Student: The target is the Type I restriction enzyme R protein N-terminal domain-containing protein, from Bacteria. These are the two sequences we start from.
Target: MTQSDIIQTILKDSNYHLDLFHISEIQNLRQRIEGKKTPITYCPIRGKAVQLKPEELIRQLYVERLLNRYHYPRERVRFEHLVNFGREKKRADIVILDKDRADTPYIIVEVKKPKLQDGKAQLRSYCNATGAPIAVWTNGQQISHYHRRDPNYFEDITDIPNADQTLADILSERFTLNTPLSNPHAFACGM
Starting binder: MELSEEEKRRVAYRRFRAFLRRNGVDPDDPDVQNDDYQESFENFYAAFEDPEMRAELEEFARR

A model of the two together, with the target as the first chain:
């Protein structure tokens, strides 16, 4: 099968792989790319054309997923969202805002370099500082989804809710489909 | 037959508008034509510093 050469060219010398993404997400982004040596796409979150370097490519693929698979509206998605830690301010990579509460994070997504297994402590601190109940960690090769049950306990979940679902819908479905301990990892996770 | 820089920018702008429409963005929407619109065009136009893309722009202009 002939593949999109531009996407493979962008990732050629990076450690990112496309294993996390469905072919439809990859093909949808490919259709939005202009240029060859300086590849450009339209970023619907920033509202402008941006150059595609490896990390940005992964970010745009995840945005495809957010908008087109999970159906989150663009106005709920923010890049480089400021998180306050007293005197310090840090920026979360991608934030999905709560539907009803202004400027309140609901899901925090961190995109890390492929060789790093670190960064989960940072993601945890962002969720604790903002109250966000859902965390997503990815290094472009692996992806993990978490429900923040309390500041010290982040439960593994299979996926995040789409825009039409609540977190309670996802959690309730898991508990009712199987035994009461259908996700025993939730009590043993050391995130 | 060579295009001036002004002519190249005009042709690139036509292609940019097509690029926006292909991405589901109406370039005639007043909410789209803001300060970020011009920056977005400049980012797009920068791709034509590539000689191969520049030649494609000149060929596009002949249509």
């Amino acid at each position: 099968m002939t593949q999109s050469d531009i996407i493979q060219t962008i990732l050629k010398d990076s450690n990112y792989h496309l294993d996390l993404f469905h072919i439809s997400e990859i093909q949808n982004l490919r259709q939005r790319i202009e240029g060859k040596k300086t590849p450009i796409t339209y970023c619907p979150i920033r509202g402008k054309a941006v150059q595609l370097k490896p990390e940005e490519l992964i970010r745009q693929l995840y945005v495809e997923r957010l908008l087109n698979r999970y159906h989150y509206p663009r106005e709920r998605v923010r890049f480089e969202h400021l998180v306050n830690f007293g005197r310090e301010k840090k920026r979360a990579d991608i934030v999905i805002l709560d539907k009803d509460r202004a400027d309140t994070p609901y899901i925090i997504v961190e995109v890390k370099k492929p060789k790093l297994q670190d960064g989960k402590a940072q993601l945890r601190s962002y969720c604790n500082a903002t109250g966000a109940p859902i965390a997503v960690w990815t290094n472009g090769q692996q992806i993990s989804h978490y429900h923040r049950r309390d500041p010290n306990y982040f439960e593994d979940i299979t996926d995040i809710p789409n825009a039409d679902q609540t977190l309670a819908d996802i959690l309730s479905e898991r508990f009712t489909l199987n035994t009461p301990l259908s996700n025993p990892h939730a009590f043993a996770c050391g995130m | 037959m060579e295009l001036s820089e002004e002519e190249k920018r005009r042709v690139a702008y036509r292609r940019f508008r097509a690029f926006l429409r292909r991405n589901g963005v109406d370039p005639d929407d007043p909410d789209v034509q803001n300060d970020d619109y011009q920056e977005s065009f400049e980012n797009f136009y920068a791709a034509f510093e590539d000689p191969e893309m520049r030649a494609e722009l000149e060929e596009f202009a002949r249509r």
Structures and binding comparisons alike come from a computer model's judgement of the interface, not from laboratory measurement.

Student: The first candidate carries N23H, near the end of the binder's helix 1, and D36N, in helix 2. What do N23 and D36 touch beforehand?

Tutor: We can't say, because the model doesn't settle on one placement for the starting binder. The candidate ranks about the same in silico, so the starting design remains the current lead. H23 and N36 have no dependable contacts either. D36N removes a negative charge and N23H brings in an aromatic ring, but nothing here shows either change mattering.

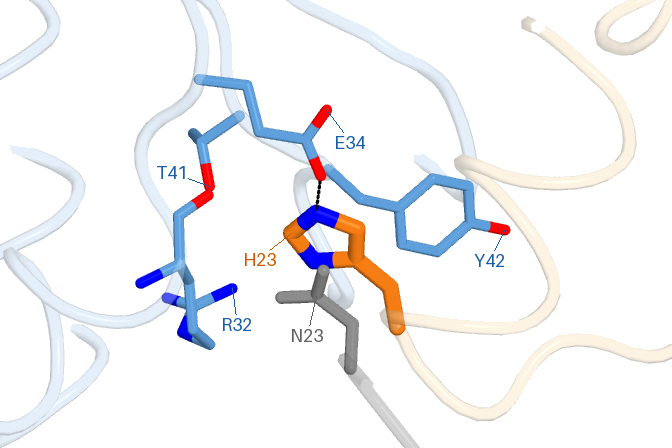
Close-up of N23H, with the old side chain in gray, the new one in orange and the target's R32, E34, T41 and Y42 in blue. Here and below, any dashes link polar atoms that lie close in one sampled model; the text follows the consensus of the predictions, so the two can differ.

Student: Next is a single mutation in helix 1, F19R. The partners of F19 are still undefined. How does arginine do?

Tutor: Predicted binding is weaker, and F19 stays. The placement is still unsettled, so R19 has no contacts to report. The mutation trades a nonpolar aromatic ring for a long, positively charged chain. A likely reading is that this position prefers to be nonpolar.

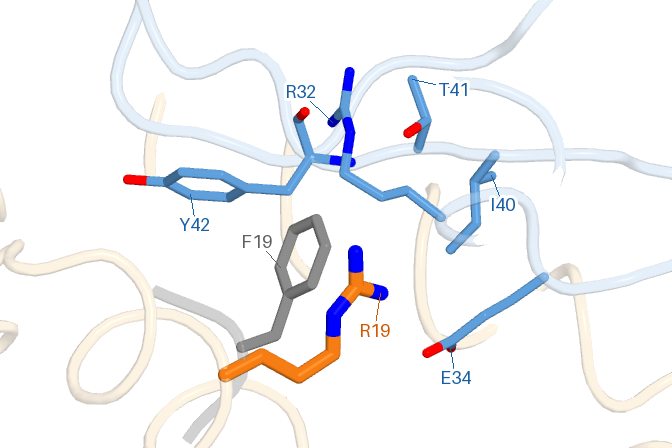
Close-up of F19R beside the target's R32, E34, I40, T41 and Y42, with the old binder laid onto the new pose.

Student: Now two mutations together: R22Q in helix 1 and N43H in helix 2. Neither old residue has a known partner. What happens?

Tutor: This candidate underperforms the current lead in silico and is dropped. No reliable contacts appear for Q22 or H43. R22Q gives up a positive charge, which may cost something if a negative target residue lies nearby, but the pair can't be separated.

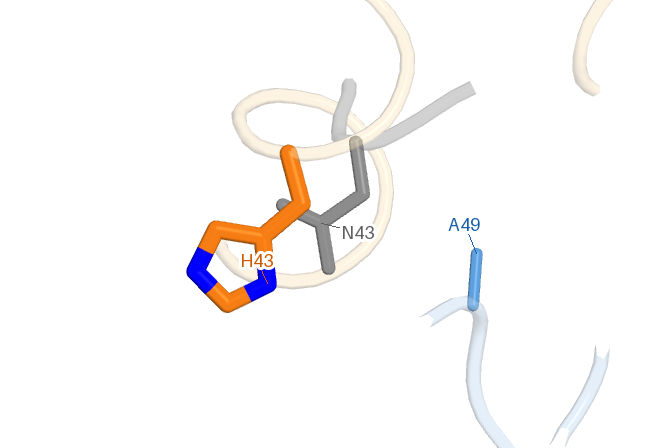
Close-up of N43H and the target's A49.

Student: What about F19Y with D50N? F19 is in helix 1, D50 is in the loop after helix 2, and the model assigns contacts to neither.

Tutor: It ranks worse, so both mutations are left behind. Y19 keeps the aromatic ring but adds a polar hydroxyl, while N50 loses a negative charge. Either could be responsible, and with the pose still uncertain, the model can't tell us which.

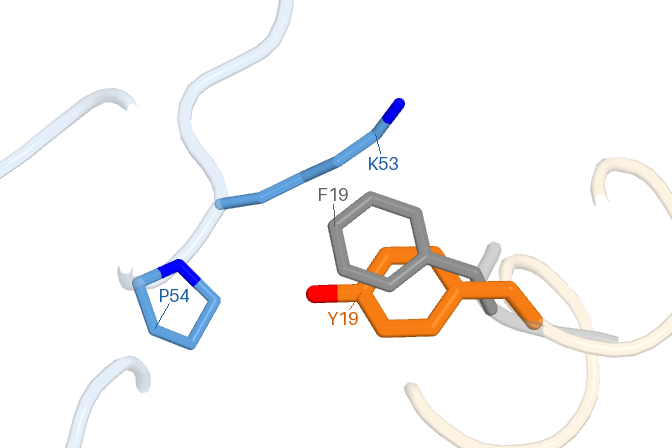
Close-up of F19Y with the target's K53 and P54, the old binder laid onto the new pose.

Student: S40I is next, alone, in helix 2. S40 is small and polar, with no defined partner so far. Does a larger nonpolar side chain help?

Tutor: It is predicted to weaken binding, and S40 is kept. I40 on the binder gains no trustworthy contact. Isoleucine lacks serine's hydroxyl, so one plausible inference is that this spot needs a group able to form hydrogen bonds.

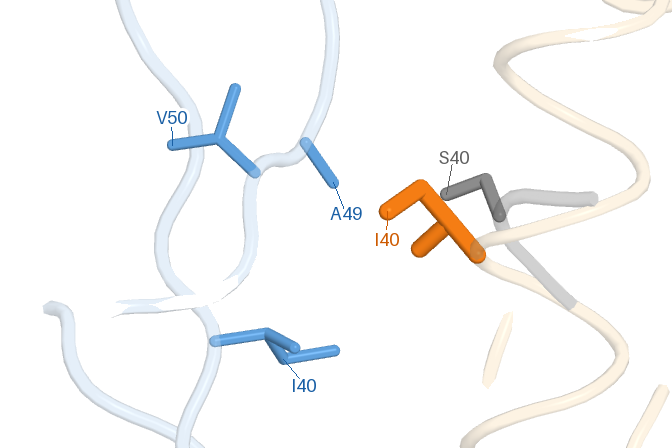
Close-up of S40I near the target's I40, A49 and V50, with the old binder laid onto the new pose.

Student: The next candidate combines F19Y in helix 1 with D36K and F44K in helix 2. All three old residues lack assigned contacts. Where does it land?

Tutor: Below the current lead: predicted binding is weaker, and none of the three is carried forward. The new side chains have no settled positions. Two lysines add positive charge, one of them replacing an aromatic ring. That may suit the target poorly, though F19Y could also contribute.

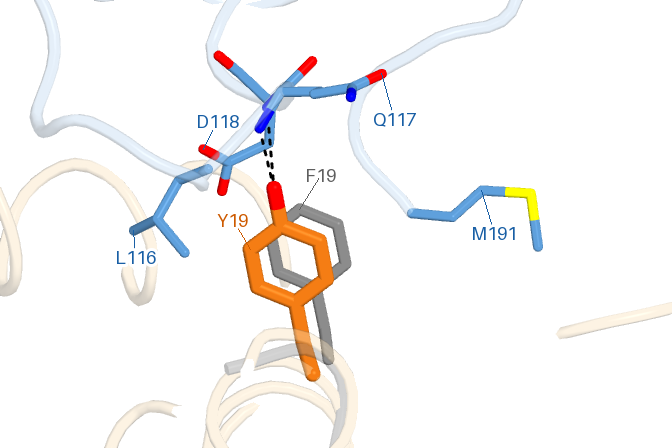
Close-up of F19Y beside the target's L116, Q117, D118 and M191, with the old binder laid onto the new pose.

Student: Here are three more: L20M in helix 1, and D36E and A47E in helix 2. Again, the old residues' partners are unknown. Is this any better?

Tutor: No, it ranks worse in silico, and the starting design still leads. Nothing firm can be said about where M20, E36 or E47 sit. D36E keeps its charge and L20M stays nonpolar, so the sharpest chemical change is a negative charge in place of small, nonpolar A47. That makes A47E a suspect, not a proven cause.

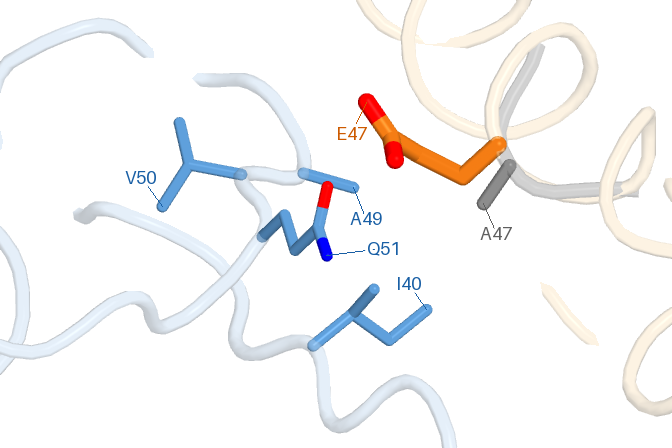
Close-up of A47E and the target's I40, A49, V50 and Q51, with the old binder laid onto the new pose.

Student: R22Q returns, this time with E56R in helix 3. Do we know what R22 or E56 does at the interface yet?

Tutor: Not yet. The candidate underperforms in silico and is set aside, with no dependable contacts for Q22 or R56. One mutation removes a positive charge and the other turns a negative charge positive. Altered charge pairing is a reasonable guess, but the blame can't be divided.

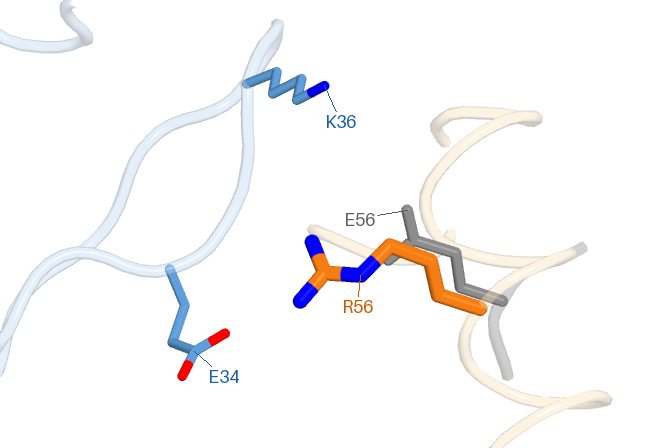
Close-up of E56R with the target's E34 and K36.

Student: Now N23Y at the end of helix 1, V25M in the loop just after it, and E52R in helix 3. The old contacts are undefined. What is the result?

Tutor: Predicted binding is weaker, so all three are discarded. The model can't place Y23, M25 or R52 with confidence. The set mixes added bulk with a reversed charge, and the contacts don't explain which matters.

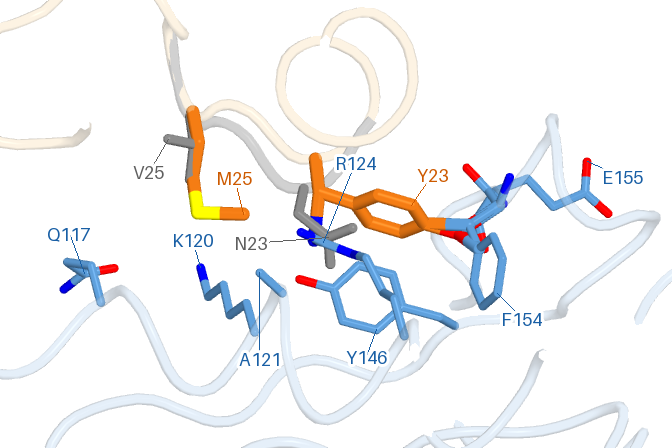
Close-up of N23Y and V25M with the target's Q117, K120, A121, R124, Y146, F154 and E155, the old binder laid onto the new pose.

Student: The next candidate has two helix 2 mutations, D36E and N43T. D36 and N43 still have no assigned partners. Does this pair change anything?

Tutor: It does: the pair ranks better and becomes the current lead. Contacts can now be read as well. E36 lies against the target's K48, and T43 against the target's A49. Opposite charges suit the first contact, and threonine's methyl group suits the second. Since the two arrive together, neither earns the credit alone.

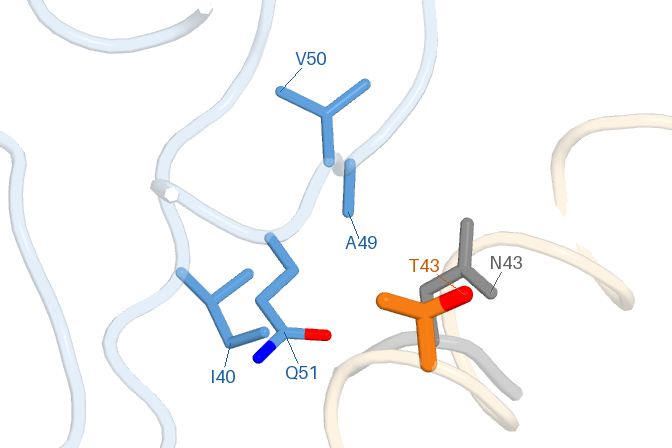
Close-up of N43T beside the target's I40, A49, V50 and Q51.

Student: Starting from that lead, A47I is tried alone in helix 2. A47 only grazes the target's T38 and I40. What does isoleucine do?

Tutor: It is predicted to strengthen binding by a large margin, and it becomes the current lead. I47 now sits snugly against the target's E34, G35 and I40, although the binder's S40 gives up its contact with K48. The likely reason is that a larger nonpolar side chain fills space that alanine leaves open, with the target's own isoleucine as a good match.

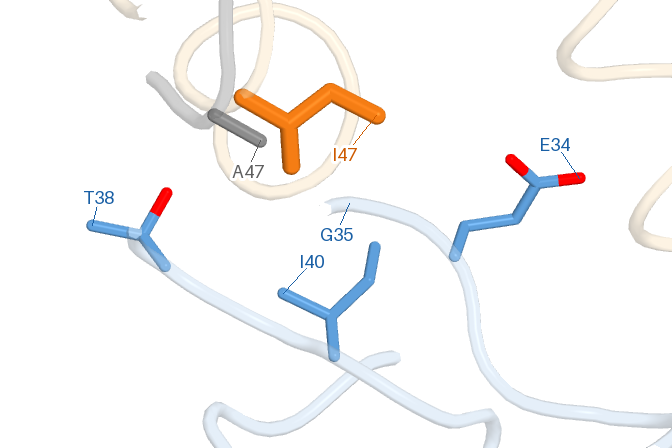
Close-up of A47I and the target's E34, G35, T38 and I40.

Student: Next door in helix 2 is A46, which makes only slight contact with the target's T38. The single mutation is A46S. Is there an effect?

Tutor: Essentially none: the candidate ranks about level in silico, and A46 is retained. S46 touches T38 just as lightly. Elsewhere, the binder's T43 gains contact with the target's V50, while R15 loses its salt bridge with the target's E34. Those changes may offset each other.

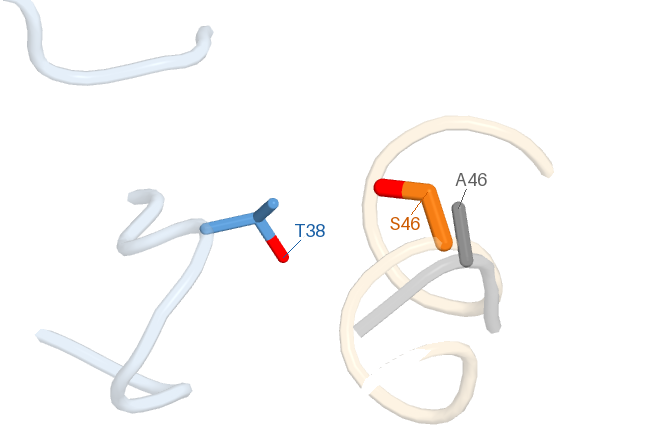
Close-up of A46S with the target's T38.

Student: Then come T43V and A46L in helix 2, with D50E in the following loop. T43 rests on the target's A49, A46 grazes T38, and D50 lies against K37. How do the three fare?

Tutor: Together they rank worse and go no further, despite some gains. V43 meets A49 and V50, L46 lightly touches T38 and Q51, and E50 reaches K36 and K37, with a hydrogen bond to K37's backbone. The binder's S40 also picks up K48 but lets go of A49, while E36 loses K48 and F44 loses I40. Perhaps those losses outweigh the gains.

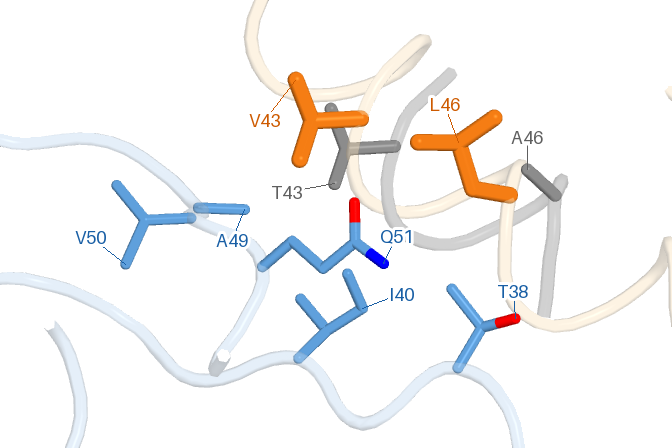
Close-up of T43V and A46L beside the target's T38, I40, A49, V50 and Q51.

Student: The next set is L20M and N23Y in helix 1, plus E36Y in helix 2. L20 rests on the target's Y42. N23 hydrogen-bonds to R32 and also lies against R32 and Y42, and E36 sits against K48. What follows?

Tutor: Predicted binding is much weaker, and the current lead is unchanged. The model no longer finds a settled placement, so none of those contacts can be counted on. E36Y removes the negative charge facing K48, and N23Y replaces a compact polar group with a bulky ring. Either may hurt, but the trial doesn't separate them.

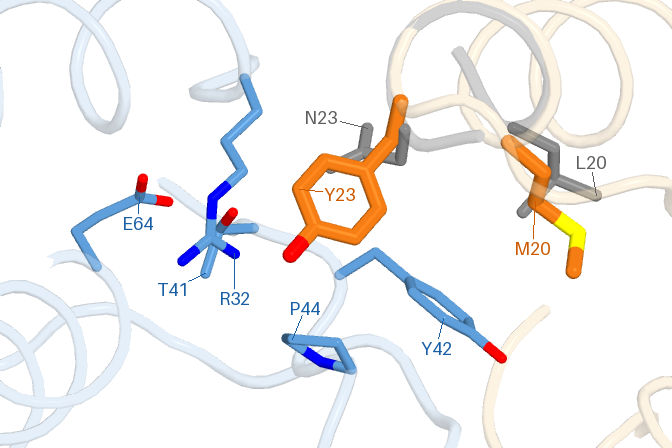
Close-up of N23Y and L20M near the target's R32, T41, Y42, P44 and E64.

Student: Now S4T and S40T. S4, in a loop, has no lasting contact with the target. S40, in helix 2, rests on the target's A49 and hydrogen-bonds to its backbone. Does threonine serve as well?

Tutor: This candidate ranks worse, so both serines remain. T4 still makes no lasting contact. T40 keeps the hydrogen bond and the contact with A49, and adds K48. However, the binder's E36 loses its own contact with K48, and losing that pairing of opposite charges may be the cost.

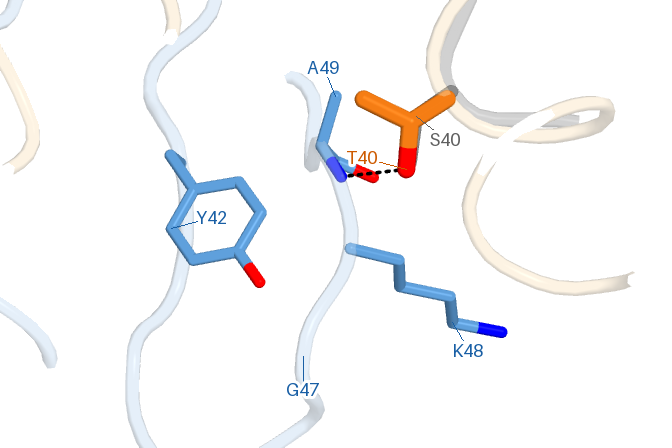
Close-up of S40T and the target's Y42, G47, K48 and A49.

Student: Two helix 2 mutations follow, E36F and F44I. E36 lies against the target's K48, while F44 covers E34 and I40. What does the model predict?

Tutor: A steep drop: the pair ranks far worse and is rejected. Neither F36 nor I44 has a dependable position. One mutation discards a negative charge near a lysine, and the other shrinks an aromatic ring to a smaller side chain. Both are plausible causes, and they can't be told apart.

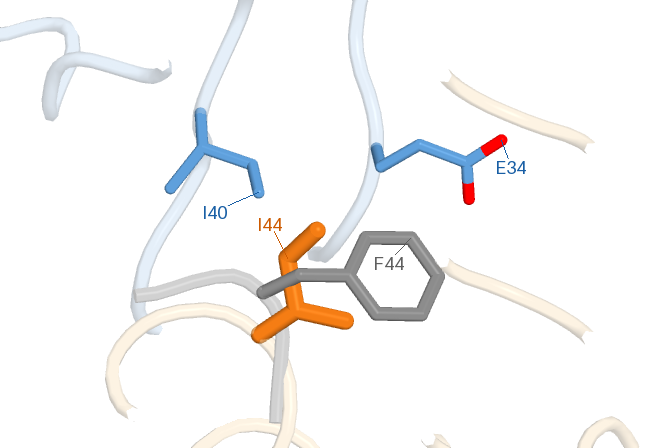
Close-up of F44I with the target's E34 and I40.

Student: This candidate has D35G, E36H and S40T, all in helix 2. D35 has no lasting target contact, E36 sits against K48, and S40 rests on A49 while bonding to its backbone. Where does it rank?

Tutor: It outperforms the current lead in silico and takes its place. G35 still has no lasting contact, and H36 stays against K48. T40 keeps its hydrogen bond to A49's backbone and its contact with A49, and now also meets the target's Y42. Threonine's extra methyl group may help there. Still, S40T was in a losing pair earlier, so the gain belongs to the combination.

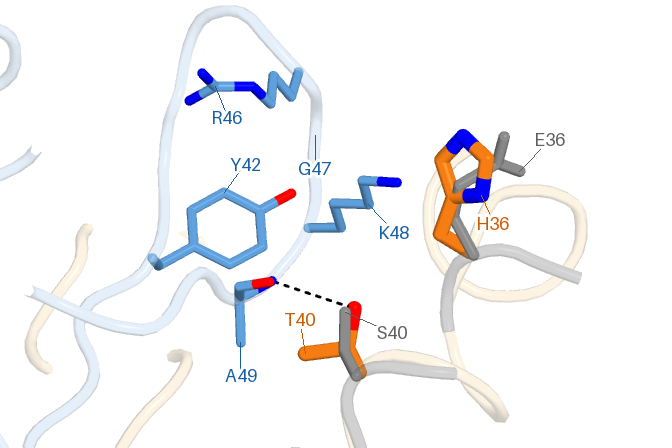
Close-up of S40T and E36H beside the target's Y42, R46, G47, K48 and A49.

Student: From this lead, we have R22Q in helix 1 with E39D and T40W in helix 2. R22 forms a salt bridge with the target's E34 and a hydrogen bond to Q31's backbone. E39 pairs with K48, and T40 holds Y42 and A49. What is the outcome?

Tutor: Predicted binding is far weaker, and the lead stands. The placement becomes uncertain, leaving no reliable contacts for Q22, D39 or W40. R22Q removes the charge that pairs with E34, E39D shortens an acidic side chain, and T40W puts a large ring where a small side chain fitted. Any of these could contribute.

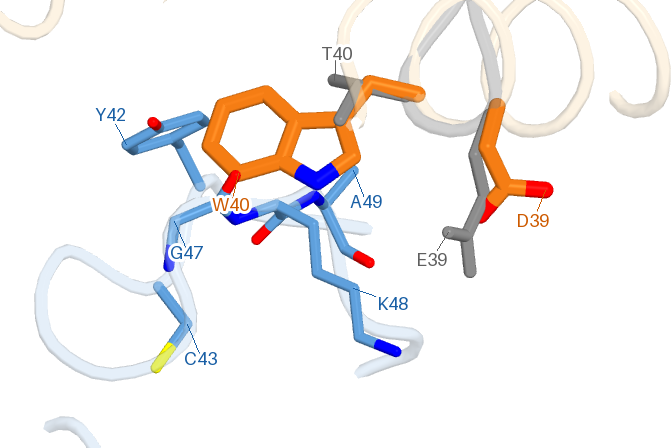
Close-up of T40W and E39D with the target's Y42, C43, G47, K48 and A49, the variant laid onto the earlier design's pose.

Student: So which design is best overall?

Tutor: The one with D35G, E36H and S40T, built on N43T and A47I. It is predicted to bind far more strongly than the starting design.
Final binder: MELSEEEKRRVAYRRFRAFLRRNGVDPDDPDVQNGHYQETFETFYAIFEDPEMRAELEEFARR

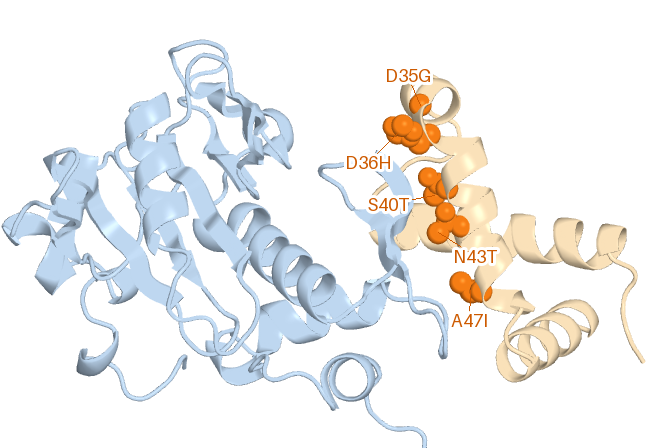
The whole final complex, with the target in pale blue, the binder in pale orange and the side chains that differ from the start as orange spheres.

Student: What does this target want from a binder?

Tutor: The predictions favor a nonpolar patch bordered by well-matched charges. I47 is the clearest lesson, because A47I was tested alone: a sizeable nonpolar side chain there covers the target's E34, G35 and I40. F19 and F44 lie over the same region, and L20 and V25 rest on Y42. Arginine alone at 19 ranks worse, while tyrosine there, lysine or isoleucine at 44, and methionine at 20 appear only in losing combinations.

Student: And the polar positions?

Tutor: Position 40 favors a small side chain with a hydroxyl, which can bond to A49's backbone. Isoleucine alone ranks worse there, and tryptophan sits in a failed set. Threonine's record is mixed, so its neighbors matter. At 43, threonine suits A49, but it was never tested alone. At 36, glutamate and histidine can both sit against K48, whereas lysine, tyrosine and phenylalanine occur only in losing sets.

Student: Which charges should be kept?

Tutor: R15 and R22 face the target's E34, E39 faces K48, and E52 and E56 face K36. R22Q loses in all three of its combinations, though never by itself. N23 bonds to R32, and D50 to K37's backbone. The cautious course is to keep these, avoid bulk at 40 and avoid charge at 19, and test paired mutations one at a time, since many of these verdicts rest on combinations.